The target was the archaeal ribonuclease VapC: MNRYIIDAYAWIEYLRGSEAGRRVKEVLEDERYKTYTCALTIAEVVSKVAREGRDPETAYDILTSNSEIIDVDHQLSLEAGLLHAEIRKRIKDFGLADAYVLASARRIDAKILTGDPHFKDFKEAIIIR

The starting design was a 63-residue minibinder: MSKQYRNVMKQVRKSVARKGVSEEDAEEIKEKVEEFYEENKKSIAFTEDLQDYLQDLIDEALR

Structure prediction before any mutation:
Amino acid sequence: MNRYIIDAYAWIEYLRGSEAGRRVKEVLEDERYKTYTCALTIAEVVSKVAREGRDPETAYDILTSNSEIIDVDHQLSLEAGLLHAEIRKRIKDFGLADAYVLASARRIDAKILTGDPHFKDFKEAIIIR
Amino acid sequence: MSKQYRNVMKQVRKSVARKGVSEEDAEEIKEKVEEFYEENKKSIAFTEDLQDYLQDLIDEALR
Repeated sequence: MNRYIIDAYAWIEYLRGSEAGRRVKEVLEDERYKTYTCALTIAEVVSKVAREGRDPETAYDILTSNSEIIDVDHQLSLEAGLLHAEIRKRIKDFGLADAYVLASARRIDAKILTGDPHFKDFKEAIIIR
Repeated sequence: MSKQYRNVMKQVRKSVARKGVSEEDAEEIKEKVEEFYEENKKSIAFTEDLQDYLQDLIDEALR
């Protein structure tokens, strides 16, 4: 089963119905794929949607209806912190949220569906446009 | 039933439950969303249009 983690960027494109979001829609709708969302990504999307004046609870329901949620446990936090510290040696603005997404992807052997260029050099990343 | 349909109806159930819509109004909303889904499921704008439509239906049910 091919596994995808959808990051905040990809979710926002999907919610907007943009051309980049079409790739996300295809993945979410395909029975061959299993889709996941890191719990931290929910907070990012809800905050963004709310700041744009749209209903954040509807966004929450969409995320949790279309993907399996990966909770943030203590071990994931350790792994994300180690990744963040290492990656920042060469990508100074690599975010902690990005590190949680990467750690989650590695834990479950998933690809990352994202438009964030911070991921362009990672083998796990599928960059949407 | 397609994965898209199942996910849409799951979204609808969560939204109507969260907003406190009556069981009768929730069933009416589900029927309207099913019709909307069948007419619009291939549209690139489906996700955004569904969000707007579902919010309108819920707002009407709560007035």

Its first helix ran along the target's E57–N66 helix, with binder K3 reaching the backbone around target L28–Y33 and binder R18 and K19 pairing with target D55, E57 and D61. Its third helix and the preceding loop lay against target Y14–K25 and I62. All structures and binding effects here, however plausible, were computed rather than measured. Every edit was to the binder.

## Design 1

T47→I was predicted to bind better than the start. In the third helix, threonine had touched only target Y14, whereas isoleucine also reached L15 and I62, probably filling this hydrophobic patch more fully. This became the working design.

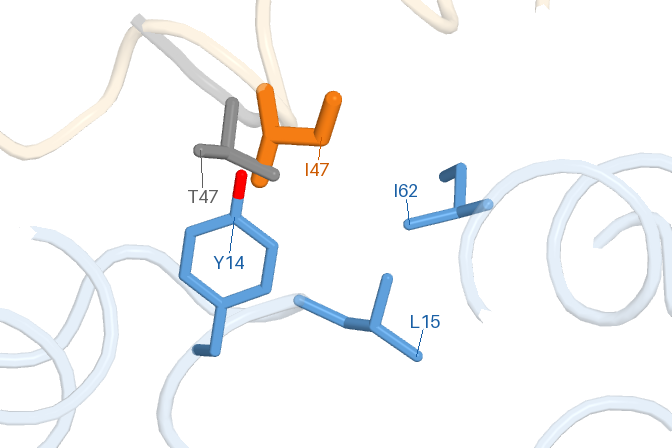
T47→I beside target Y14, L15 and I62, with the old side chain gray, the new one orange and target residues blue. Only one of the repeated predictions is pictured each time, with dashes for its possible hydrogen bonds; a bond that most other predictions lack is treated as absent in the text.

## Design 2

One would expect the Q55→L variant to bind far more tightly than the working design. Glutamine, in the third helix, had only grazed target D55, while leucine packed against it, though that modest change hardly explained so large a gain. The edit was kept.

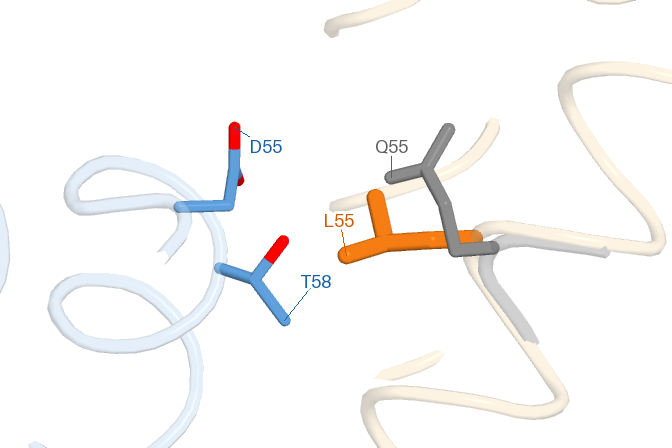
Q55→L near target D55 and T58.

## Design 3

K3→R with Q51→M gave a looser predicted binder. Arginine added a hydrogen bond to the backbone of target V27 but stopped packing against L28 and E29. Methionine extended the third helix's contacts from target T58 and I62 to R54 and A59, while binder K19 lost its salt bridge to target D55. Neither edit could be singled out, and both were dropped.

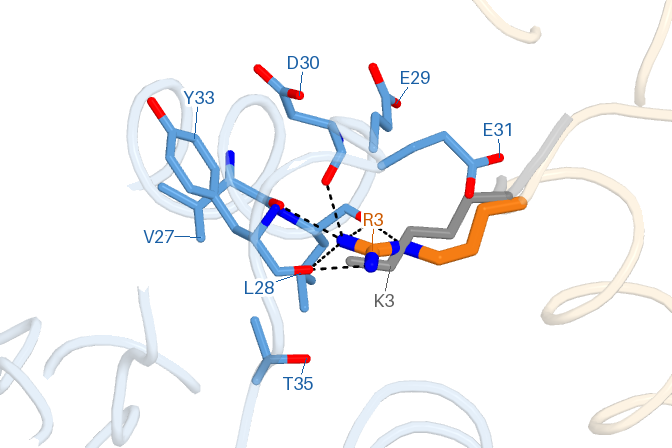
K3→R beside target V27–E31, Y33 and T35.

## Design 4

With R6→I and I47→E in place, the modelled binder held the target far more loosely. Position 6, in the first helix, lost its salt bridge to target E31. Glutamate at 47 hydrogen-bonded to target Y14 but no longer reached L15, and burying its charge in a hydrophobic patch was probably costly. Neither edit was kept.

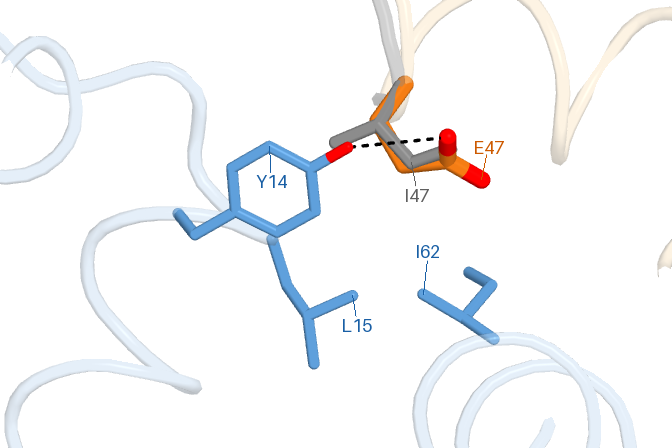
I47→E against target Y14, L15 and I62.

## Design 5

For Q4→A with S15→T, binding was expected to rise. Alanine gave up a hydrogen bond to target E29 but still packed there, and threonine kept serine's hydrogen bond to target D61. Alanine's preference for helices or threonine's extra methyl may have helped, though the contacts showed no clear cause. Both entered the working design.

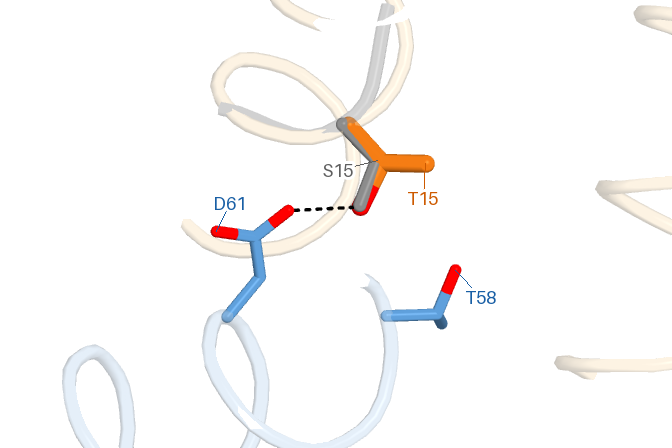
S15→T near target T58 and D61.

## Design 6

Given Q11→E and K41→E, predicted binding was greatly diminished. Contacts were unchanged: position 11 lay against target D61, I62 and S65, and loop position 41 kept its backbone hydrogen bond to target K25. Added negative charge, particularly beside target D61, was a plausible cause. The pair was discarded.

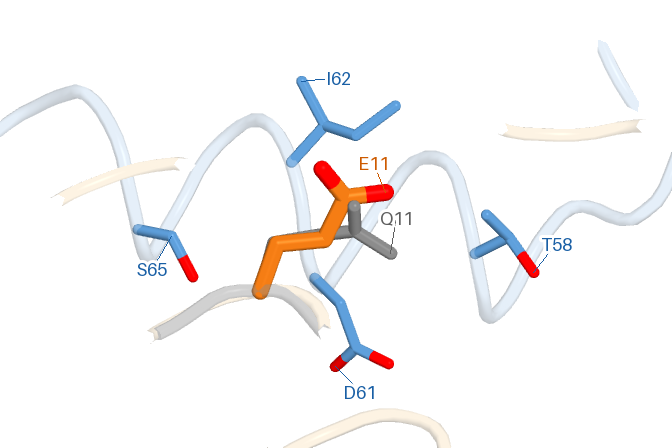
Q11→E among target T58, D61, I62 and S65.

## Design 7

The prediction for M1→E with K42→D was no real difference. The binder's first residue made no lasting contact in either form, and loop position 42 only brushed target K25, seemingly too lightly for its charge to matter. The working design stood.

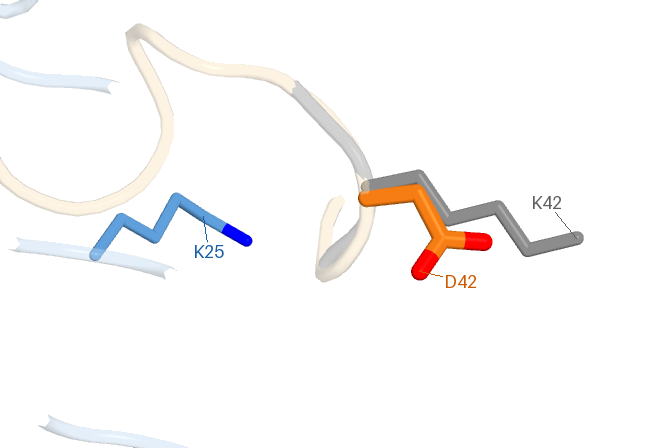
K42→D near target K25.

## Design 8

One would expect K14→D with I44→T to bind more weakly. In the first helix, lysine had hydrogen-bonded to target T64 and S65; aspartate lost those bonds and put a like charge beside target D61, the likelier source of harm. Threonine in the loop kept isoleucine's contacts with target G17 and R22. Neither was adopted.

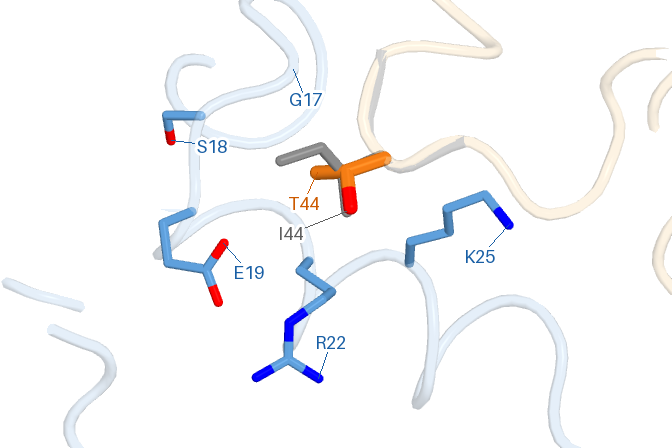
I44→T beside target G17, S18, E19, R22 and K25.

## Design 9

T15→S with I47→N made a far looser predicted binder, which could not be placed reliably on the target. Threonine had bonded to target D61, and isoleucine had covered Y14, L15 and I62. Since serine had served at 15 in earlier designs, suspicion fell on the polar asparagine. Both edits were dropped.

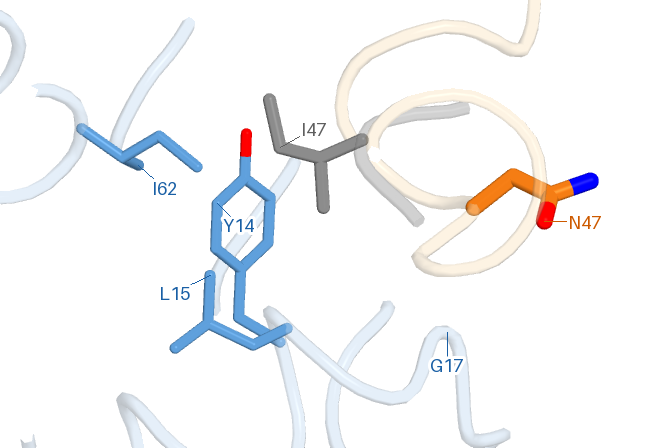
I47→N, overlaid on the working design's pose, near target Y14, L15, G17 and I62.

## Design 10

Once K19→Y was introduced, the binder was predicted to hold more loosely. Lysine, in the first helix, had formed a salt bridge with target D55, and tyrosine offered only a hydrogen bond. This acidic corner appeared to favor a positive charge, and lysine stayed.

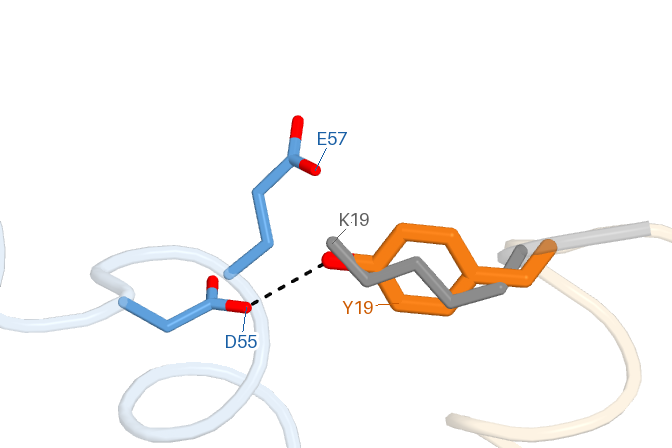
K19→Y facing target D55 and E57.

## Design 11

For N7→R, binding was expected to fall sharply. Asparagine had simply rested against target N66; arginine added hydrogen bonds to target T35 and the backbone of L28 and N66. However, binder R6 lost its salt bridge to target E31, and binder K14 its bond to the target's T64 backbone. The long side chain may have unsettled the first helix, and it was not kept.

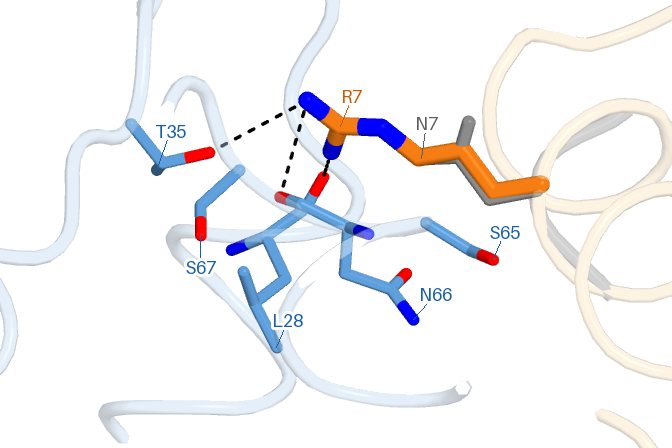
N7→R among target L28, T35, S65, N66 and S67.

## Design 12

Given K3→F and I47→L, modelled binding was much diminished. Phenylalanine lay against target E29–E31 but could not replace lysine's hydrogen bonds to the backbone of L28, D30 and Y33. Leucine kept target Y14 and L15 but lost I62. Either loss could have mattered, and both edits were discarded.

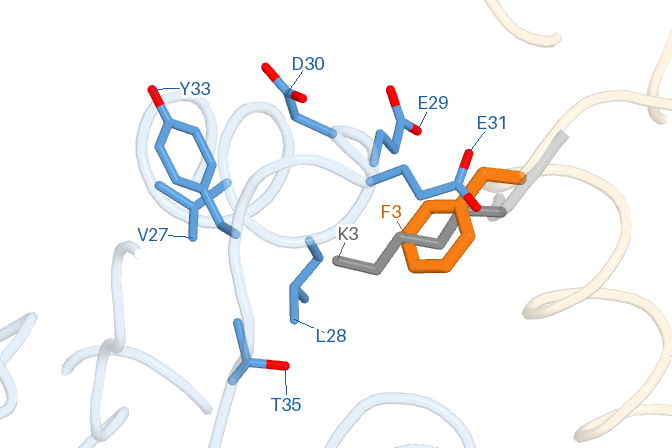
K3→F beside target V27–E31, Y33 and T35.

## Design 13

Q11→A with E48→A was predicted to bind better. Alanine at 11 left target D61 but kept its contact with I62 and backbone bond to S65, while position 48, in the third helix, still touched target R16. Binder K19 regained a salt bridge to target E57 and Q51 a bond to the target's L15 backbone, although binder R6 lost target E31. Smaller side chains may have let the helices settle, and both were carried forward.

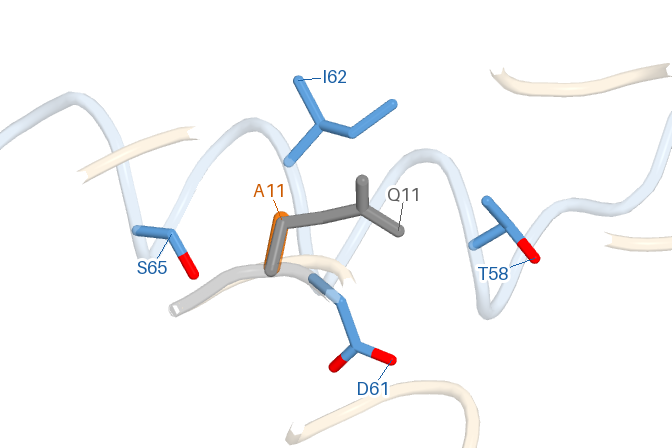
Q11→A among target T58, D61, I62 and S65.

## Design 14

One would expect A48→R to bind about as tightly as the working design. Arginine packed against target R16, as alanine had, and brought a like charge near target R54 at no evident cost. Alanine was retained.

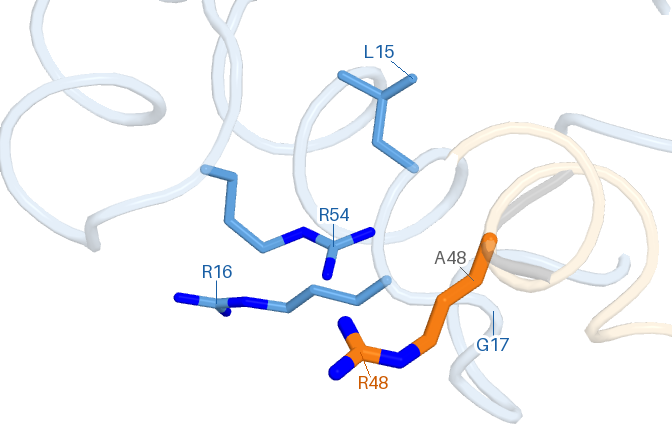
A48→R near target L15, R16, G17 and R54.

## Design 15

D52→E gave a predicted binder about as tight as the working design. Aspartate, in the third helix, had only skimmed target R54, and glutamate made no persistent contact, suggesting a peripheral position. The edit was not adopted.

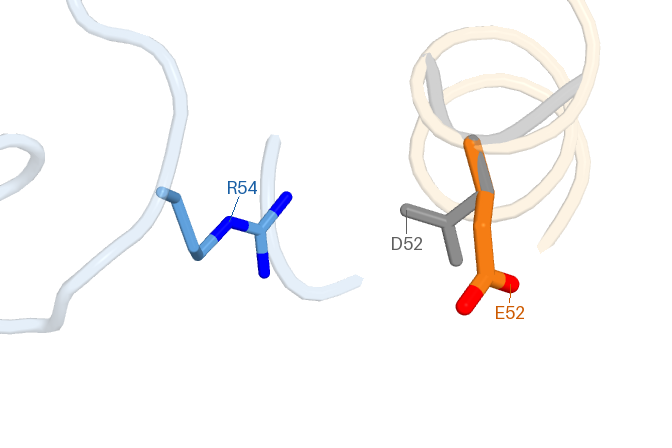
D52→E near target R54.

## Design 16

With A45→D and A48→E installed, the modelled binder held more loosely. Position 45, early in the third helix, went from grazing target G17 to grazing R16 as well. Glutamate at 48 still touched target R16 and gained a salt bridge to R54. These contacts did not explain the decline, and both alanines stayed.

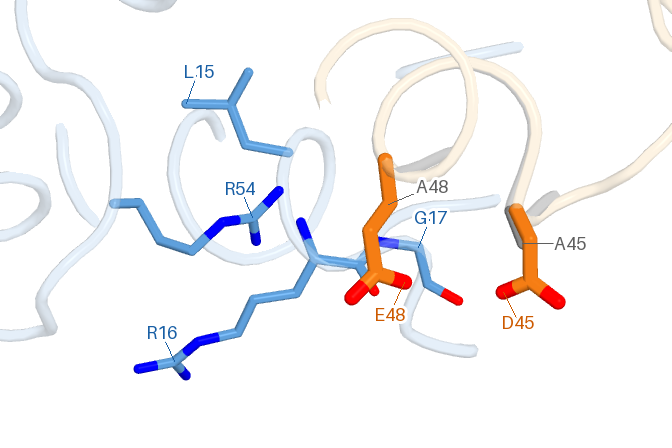
A45→D and A48→E near target L15, R16, G17 and R54.

## Design 17

For I44→T alone, binding was expected to hold. Threonine packed against target R22 just as isoleucine had. That tolerance pointed to K14→D as the probable cause of the decline in design 8. The working design was unchanged.

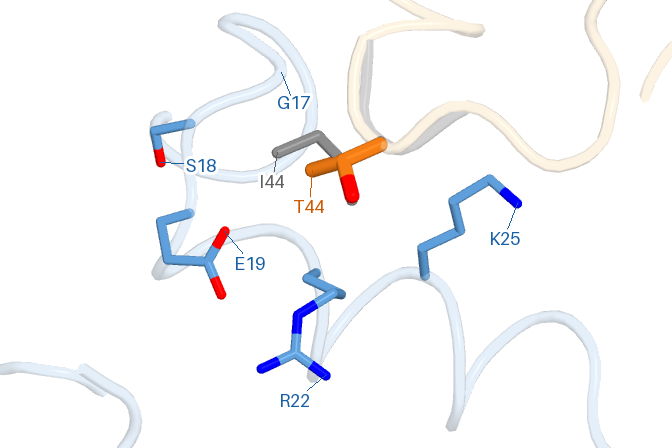
I44→T beside target G17, S18, E19, R22 and K25.

## Design 18

Given K42→H and L55→I, predicted binding was essentially unaltered. Histidine brushed target K25 as lightly as lysine had, and isoleucine preserved leucine's packing against target D55, suggesting that either branched hydrocarbon fitted there. Neither edit was taken up.

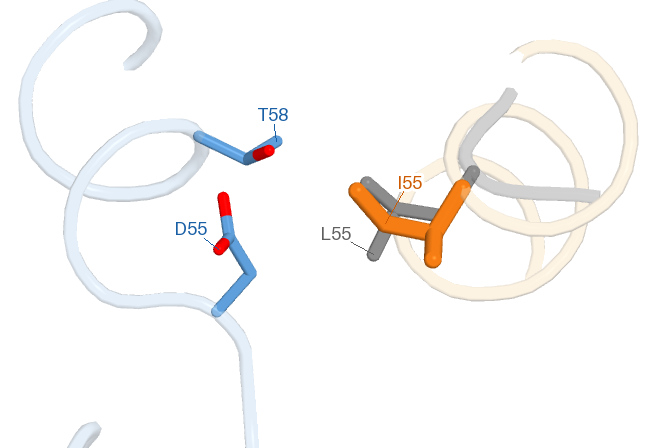
L55→I near target D55 and T58.

## Design 19

The prediction for K3→R with Q51→L was worse binding. Arginine kept the bonds to the backbone of target D30 and Y33 but lost L28. Leucine traded glutamine's hydrogen bond to the target's L15 backbone for packing against T58, and binder K19 lost its salt bridge to target E57. As in design 3, the two edits could not be separated, and neither was kept.

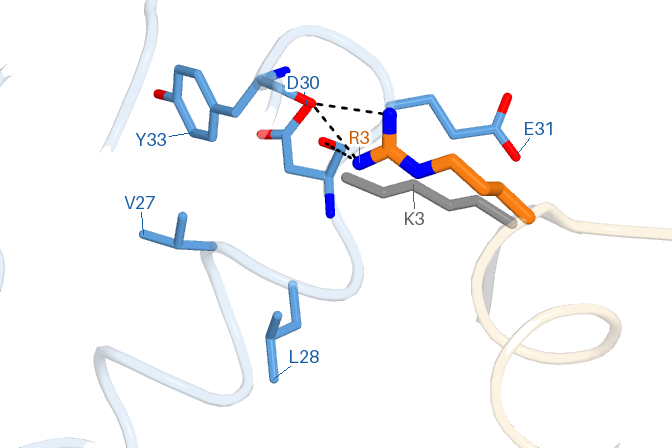
K3→R beside target V27, L28, D30, E31 and Y33.

## What the predictions favored

The best overall was design 13, carrying Q4→A, Q11→A, S15→T, T47→I, E48→A and Q55→L. It had a confidently modelled interface and was predicted to bind far better than the start.

Final sequence: MSKAYRNVMKAVRKTVARKGVSEEDAEEIKEKVEEFYEENKKSIAFIADLQDYLLDLIDEALR

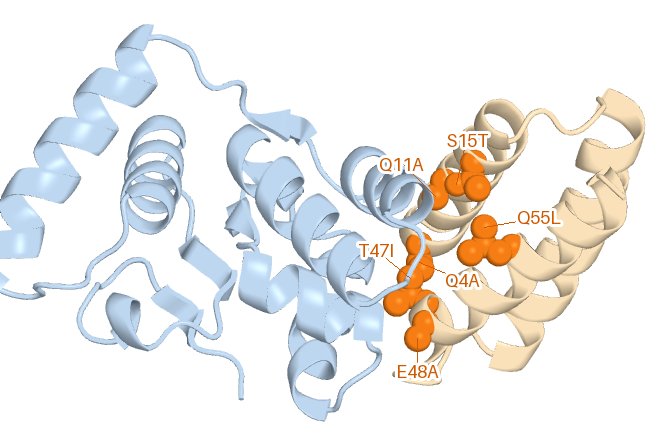
The final complex, with the target pale blue, the binder pale orange and side chains changed from the start as orange spheres.

On the binder's third helix, the predictions favored isoleucine at 47 against target Y14, L15 and I62, and leucine or isoleucine at 55 against target D55. These positions gave the clearest single-edit gains. Every design that replaced I47 or Q51 fared worse, though always alongside another edit.

Along the first helix, they favored positive charge facing the target's acidic D55, E57 and D61. Binder K19 had direct support, K14 indirect support, and R18 kept its salt bridge but was never varied. The best design also had lysine at 3 bonding to the backbone of target L28, D30 and Y33, threonine at 15 bonding to target D61, and alanines at 4, 11 and 48, each introduced as half of a pair. Binder positions 1, 42, 44 and 52 tolerated the changes tried, and 48 accepted arginine.

The predictions argued against arginine at binder position 7 and tyrosine at 19, and less directly against polar residues at 47 and acids at 11 or 14, beside target D61. Extra hydrogen bonds or salt bridges did not by themselves ensure tighter predicted binding.